# A nanobody against a helix-turn-helix regulator

The target is a helix-turn-helix transcriptional regulator from Betaproteobacteria, possibly one domain of the full protein. Its binding site spans helices and loops, offering charged side chains, aromatic rings and exposed backbone to a 125-residue nanobody.

Target sequence: MPPSIKPSDAQQRFASNMRRIRLAKNLTQEKVAEAADLHVNYISSVERAKRNISIRNIERIAIALDVPMSVLLMDEQEAQHTPAPLPASNPSKGP

Starting nanobody: EVQLVESGGGVVQPGRSLRLSCAASGFTISSSYMHWVRQAPGKGLEWIGNIDNEGFQYYNPSLKSLVTISRDDSTNTLYLQMNSLRAEDTAIYYCARGEETGLRPRLAIRLLDSWGKGTLVTVSS

Predicted starting complex, target first:
């Protein structure tokens, strides 16, 4: 019984990674939406795995979360062993 | 050639409803991201909302509940339903095409690539 990766698995993986990183950085969906210049209802739908997100919107979210796009696409096992990313600014910047 | 032609504008009394149409040619609206934008006299462009290729609709939060965007794929026509019109809804209304969805209003306007010529709606007694 070989499992296959379905389109919904990719959406769920992105949603899970996005939620994990957002919460680790103590960000609300509204703040991510504002930083990514995206509608908050779009952000919510993406985090609920309801959207086949475009690559350009993946990039906008990655920039807003200050992580590489690849981190948002990691499988769940690999993501749990990856150190938490730095905040959106360098450590020398507040707040 | 891509063309967008708005219609249905005119003078309406406050409190009435109006439906604007946008006939598209040169492309298929169901494969595109279709937007409505308006410009009141002396004001800048105000994004109303869009309908994307999956049928999801996003609206300017300031206009939510006042408008509804829909489309008819068989006639390649986009619609804007406006209810309970007020004097501040007087504007030129444009339909436009974009290549993205989920954007906030200012970014959405900047990324529109095709525009209609607009239809004037005047809300007055």
């Amino acid at each position: 019984m070989p499992p296959s990766i379905k389109p919904s698995d990719a959406q769920q993986r992105f949603a899970s990674n996005m939620r994990r990183i957002r919460l680790a950085k103590n960000l609300t969906q509204e703040k991510v939406a504002e930083a990514a210049d995206l509608h908050v209802n779009y952000i919510s739908s993406v985090e609920r795995a309801k959207r086949n997100i475009s690559i350009r919107n993946i990039e906008r979210i990655a920039i807003a979360l200050d992580v590489p796009m690849s981190v948002l696409l990691m499988d769940e096992q690999e993501a749990q062993h990856t150190p938490a990313p730095l905040p959106a600014s360098n450590p020398s910047k507040g707040p | 050639e891509v063309q967008l032609v708005e219609s249905g504008g005119g003078v309406v009394q406050p409190g009435r409803s109006l439906r604007l149409s946008c006939a598209a040619s040169g492309f298929t609206i169901s494969s595109s991201y279709m937007h409505w934008v308006r410009q009141a006299p002396g004001k800048g462009l105000e994004w109303i909302g869009n309908i994307d290729n999956e049928g999801f609709q996003y609206y300017n939060p300031s206009l939510k509940s006042l408008v509804t965007i829909s489309r008819d794929d068989s006639t390649n026509t986009l619609y804007l339903q406006m209810n309970s019109l007020r004097a501040e809804d007087t504007a030129i209304y444009y339909c436009a095409r974009g290549e993205e969805t989920g954007l906030r209003p200012r970014l959405a306007i900047r990324l529109l690539d095709s525009w209609g010529k607009g239809t004037l709606v005047t809300v007055s007694s």

All structures and binding effects here are computed rather than measured. Numbering runs sequentially along each chain and follows no antibody scheme.

At the start, the binder's CDR2 meets target H39, N41, Y42 and R51. Its CDR3 runs along target E34, D37, L38 and H39 and reaches R56, N57 and R60. Each variant is built on the running best, and its swaps are carried forward only where stated.

## CDR3 along the target loop

The first swap, R104P, replaces a binder arginine that rests against target E34, D37 and L38 and shares a backbone hydrogen bond with D37. Against the starting design, it is predicted to leave a far poorer binder. No reliable bound arrangement emerges. Proline lacks an amide hydrogen and restricts the chain, so it probably disrupts the backbone pairing.

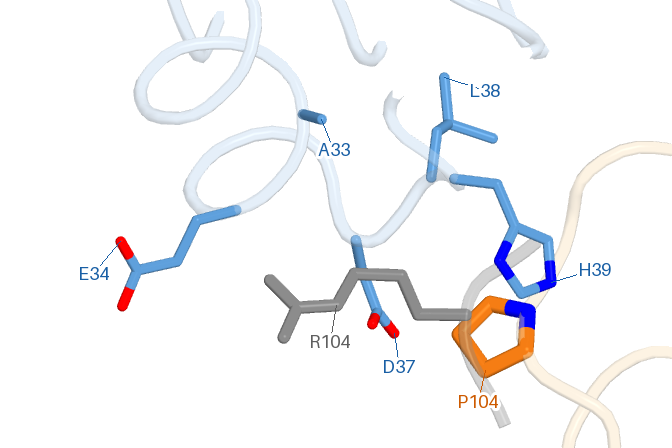
R104P beside target E34, D37 and L38, with the old side chain gray, the new one orange and target residues blue. Dashes in these pictures mark polar contacts in a single prediction; a bond that most other predictions lack is treated as absent in the text.

G102P+R104L changes the same arginine along with binder G102, whose backbone bonds to that of target H39. With these swaps, predicted affinity falls steeply. The complex cannot be modelled with confidence; proline may distort CDR3, but either swap could be responsible.

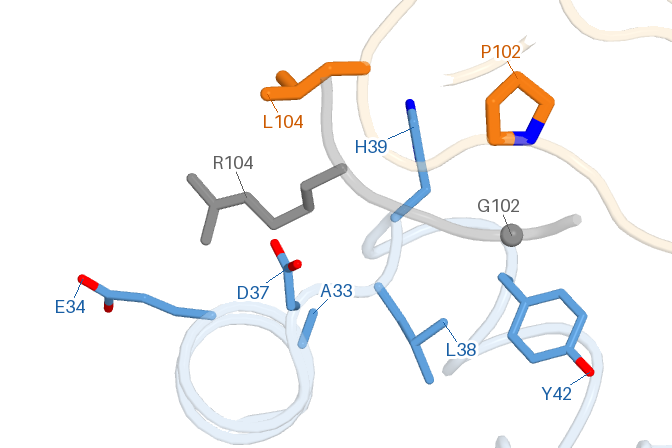
G102P+R104L near target D37, L38, H39 and Y42.

## CDR2 beside target H39 and R51

Consider D52K+Y59L, where binder D52 forms a salt bridge with target R51 and Y59 uses its backbone to bond to target H39. The pair is predicted to hurt binding severely, and the binder's placement becomes uncertain. Repulsion between lysine and R51 is plausible, although neither swap is tested alone.

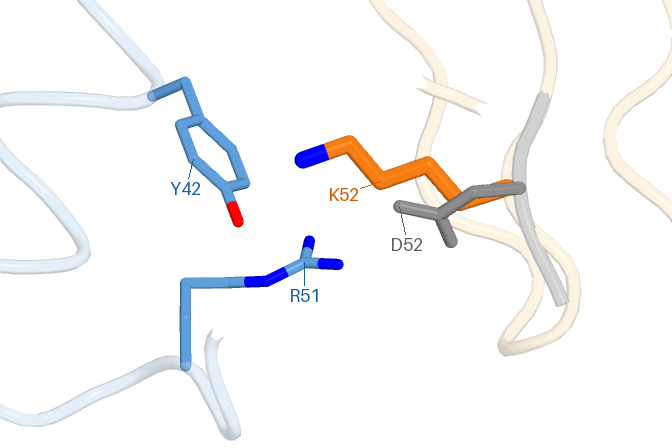
D52K near target Y42 and R51, with the variant overlaid on the earlier pose.

Y59G alone removes the ring from the binder residue whose backbone holds target H39. If this swap is made, binding is expected to be better, and the variant becomes the running best. Glycine keeps the hydrogen bond, which needs no side chain. The unchanged contact does not explain the gain.

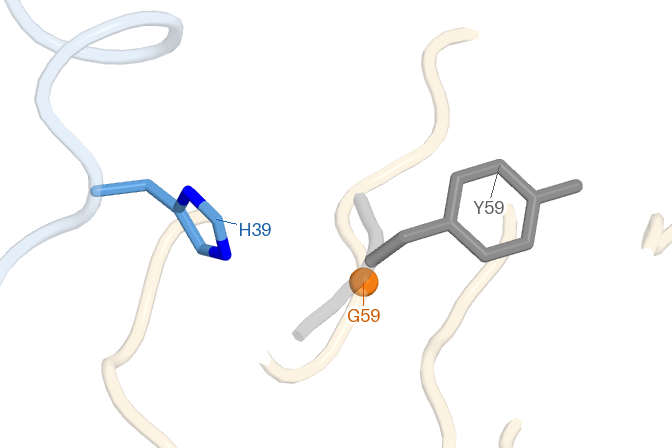
Y59G beside target H39.

## CDR3 between target D37 and R60

L111Y replaces a binder leucine that only grazes target R60. As a result, predicted affinity is reduced. The tyrosine does hydrogen-bond to R60, but that bond may not repay the cost of displacing water and accommodating a ring.

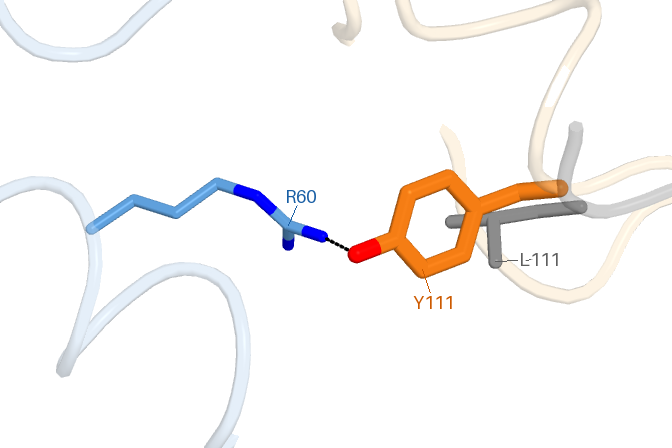
L111Y beside target R60.

In the running best, binder R104 pairs its backbone with target D37 and lies against D37 and L38, while L107 touches target D37 and R60. R104H+L107N is predicted to make a poorer binder. Histidine keeps those contacts and bonds to target E34, and asparagine bonds to D37 but leaves R60. Binder R106 also gains a salt bridge to E34, and P105 meets target H39. The added polar contacts may merely replace bonds to water.

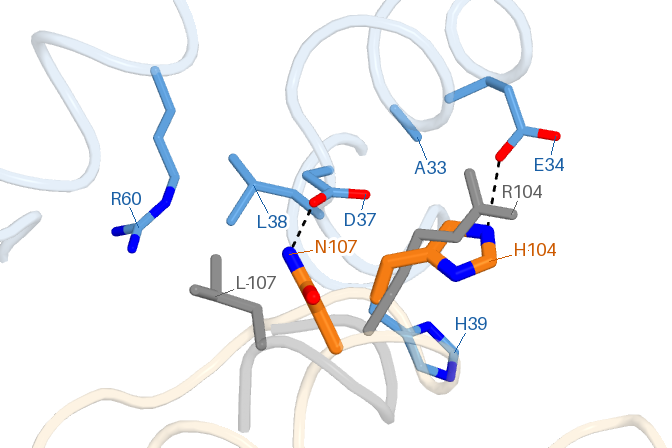
R104H+L107N among target E34, D37, L38 and R60.

R104P is next applied with Y59G in place, again at the residue paired with the backbone of target D37. Computed affinity drops sharply. There is no dependable model of the complex, and the missing amide hydrogen remains a likely cause.

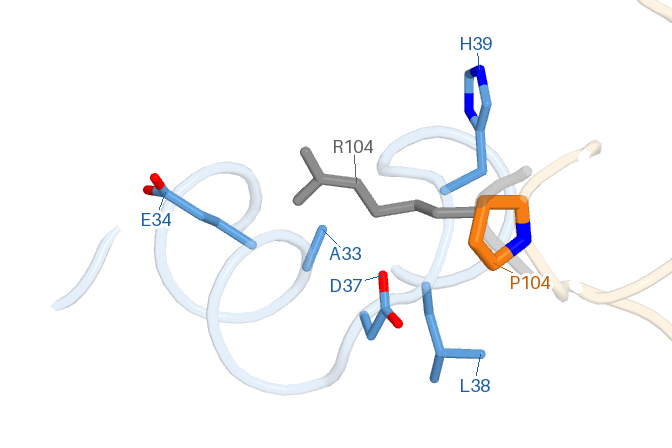
R104P near target E34, D37, L38 and H39.

Take G102Y+L103Q, which alters the binder glycine paired with target H39 and a leucine that brushes target D37, L38, H39, N57 and R60. It is predicted to harm binding greatly, and no convincing complex results. Tyrosine may not fit where glycine sits, though L103Q could contribute.

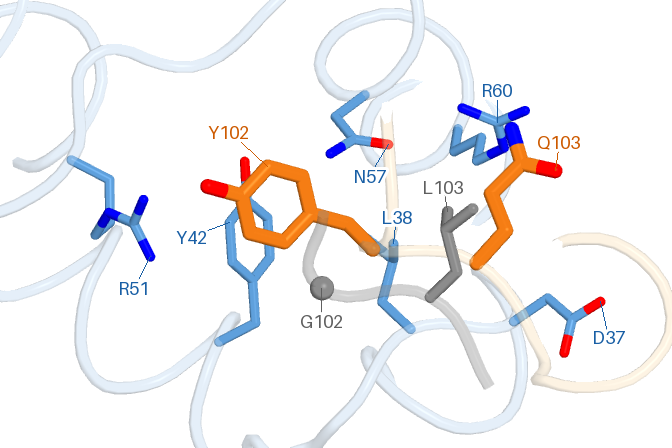
G102Y+L103Q overlaid on the earlier pose, near target L38, Y42, N57 and R60.

## Around target Y42 and R51

Binder Y58 lies against target H39, N41 and Y42 and hydrogen-bonds to R51. If Y58V is made, binding is expected to be poorer. Valine only skims H39 and R51, and binder G59 loses its bond to H39. Binder E54 trades its R51 salt bridge for a bond to target N52, while T101 gains contact with target Y42. Valine seems too short to cover this surface.

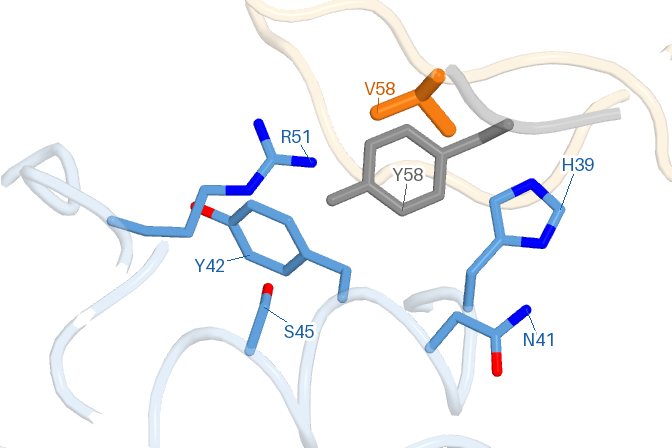
Y58V facing target H39, N41, Y42 and R51.

G102Q changes only the glycine that bonds to the backbone of target H39. As a result, much of the predicted affinity is lost. The binder finds no well-defined position, suggesting that this part of CDR3 needs glycine's small size or its unusual backbone angles.

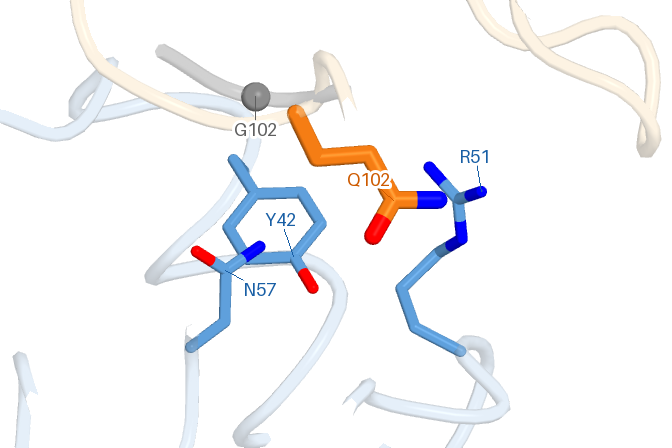
G102Q overlaid on the earlier pose, near target Y42, R51 and N57.

Y58L+T101D replaces the tyrosine spanning target H39, N41, Y42 and R51, together with a threonine whose backbone bonds to target N57. Against the running best, it is predicted to give a better binder, and both swaps are carried forward.

Leucine rests against the same target residues without the hydrogen bond, while aspartate keeps the N57 bond and adds a salt bridge to R51. Elsewhere in the binder, E54 loses its bridge to R51, W47 meets target H39, and R104 bridges to target D37. Nonpolar coverage and a well-placed negative charge may complement each other, but neither swap can be credited alone.

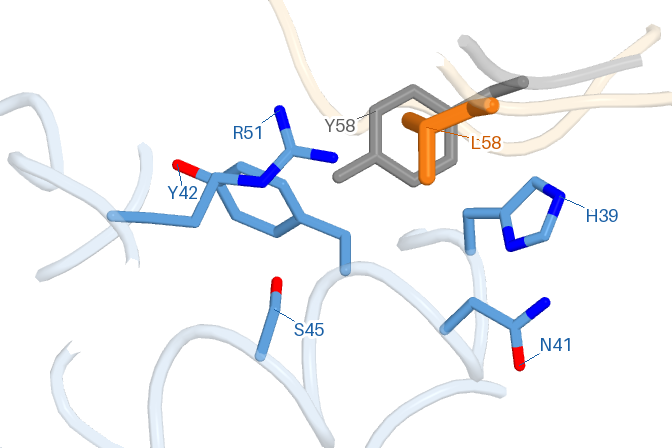
Y58L facing target H39, N41, Y42 and R51.

## The contacts at target D37 and R51

Binder R104 now has a salt bridge and a backbone bond to target D37, and lies against D37 and L38. When R104P modifies this design, predicted affinity falls. Proline still touches D37 and L38 but makes neither bond. Binder R106 takes over the bridge, and F56 loses contact with target R51. Since the charge pairing is replaced, the backbone bond looks like the more important loss.

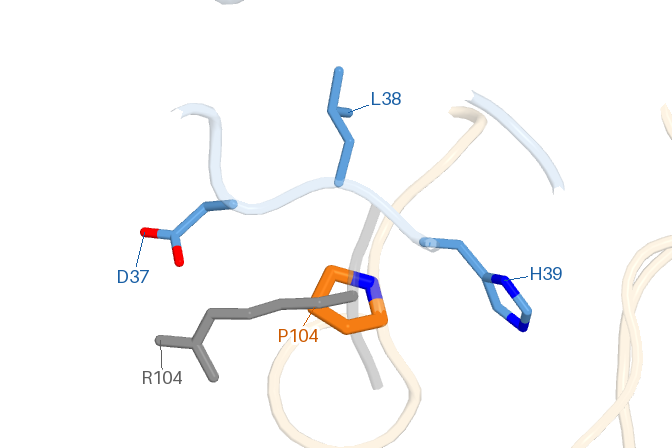
R104P against target D37, L38 and H39.

Now consider D52Y, which removes a binder carboxylate paired with target R51. It is predicted to hurt binding. Tyrosine makes no lasting target contact, and binder P61 loses contact with target H39, although D101 gains contact with target Y42. R51 apparently benefits from D52 even with D101 present.

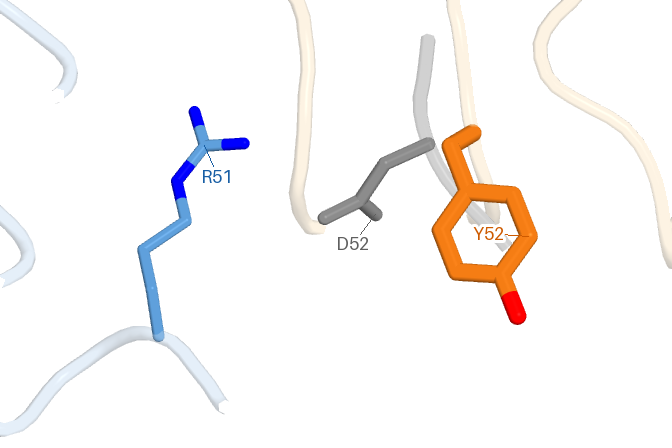
D52Y beside target R51.

## The surface from target D37 to Y42

G102F puts an aromatic ring on the binder residue paired with target H39. With this swap, binding is expected to be far poorer. No trustworthy arrangement is found, consistent with crowding or a distorted CDR3.

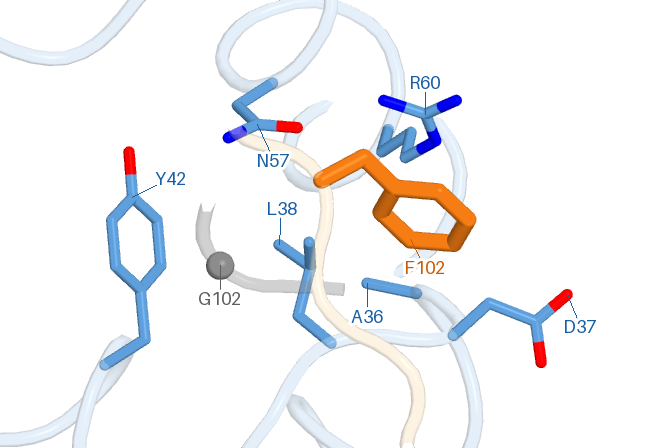
G102F overlaid on the earlier pose, near target L38, Y42, N57 and R60.

G102N places a smaller, polar side chain at the same contact with target H39. The result is a large loss of predicted affinity. Asparagine preserves the backbone bond and touches target Y42, but binder E100 loses its salt bridges to target R56 and R60, and P61 leaves H39. Accommodating a side chain here appears to disturb contacts elsewhere.

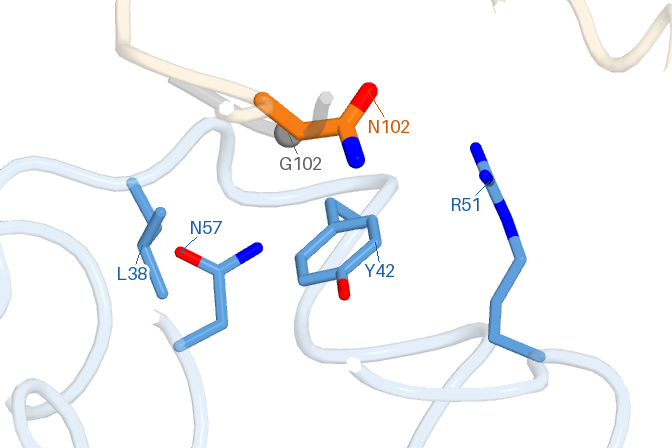
G102N among target L38, Y42, R51 and N57.

L58F+D101T changes the leucine covering target H39, N41, Y42 and R51, and the aspartate that engages target R51 and N57. Against the running best, it is predicted to leave a much poorer binder. Phenylalanine misses N41, and threonine keeps only the N57 bond. Binder G59 loses its H39 bond, and E100 gives up its bridge to target R60 while bonding to target S54 and N57. Lost charge and an ill-fitting ring may both contribute.

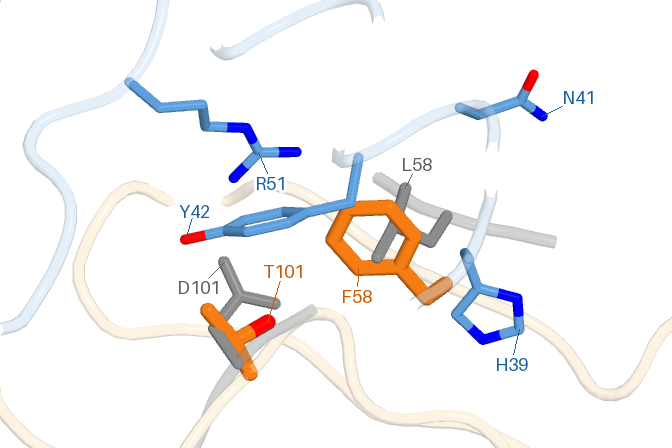
L58F+D101T near target H39, N41, Y42 and R51.

R104S shortens the binder residue that lies against target D37 and L38 and holds D37 by both backbone and charge. Through this swap, predicted affinity rises, and the variant becomes the running best. Serine preserves the backbone bond and the packing and adds its own hydrogen bond to D37, while binder R106 supplies the salt bridge. Unlike proline, serine seems to allow that handover without sacrificing the backbone pairing.

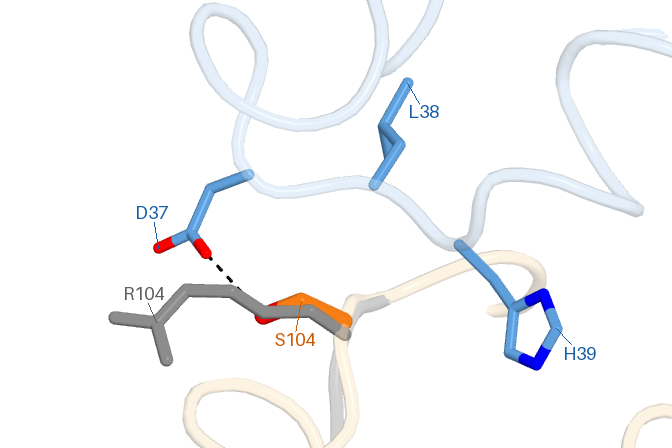
R104S against target D37, L38 and H39.

## The whole interface

The best design overall carries Y58L+Y59G+T101D+R104S. It is predicted to bind far better than the start, and its interface is modelled with confidence.

Final sequence: EVQLVESGGGVVQPGRSLRLSCAASGFTISSSYMHWVRQAPGKGLEWIGNIDNEGFQLGNPSLKSLVTISRDDSTNTLYLQMNSLRAEDTAIYYCARGEEDGLSPRLAIRLLDSWGKGTLVTVSS

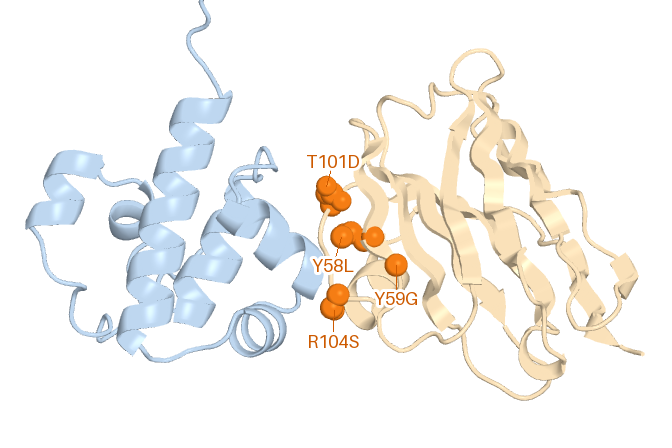
The final complex, with the target pale blue, the binder pale orange and side chains that differ from the start as orange spheres.

The predictions favor a binder that grips the target loop through backbone hydrogen bonds, from binder positions 59 and 102 to H39 and from 104 to D37. Glycine is preferred at 59 and outperforms every replacement tried at 102. Serine suits 104, with R106 and L107 alongside. Acidic side chains answer the target's arginines, with binder D52 and D101 facing R51, and E100 facing R56 and R60. Leucine at 58, favored together with D101, covers target H39, N41 and Y42, while binder W47 and P61 support H39 and F56 rests against R51.

The predictions argue against a side chain at binder position 102, proline at 104, valine at 58 and loss of the acid at 52. They also caution against adding hydrogen bonds for their own sake, since variants that gain them at 107 or 111 still fare worse.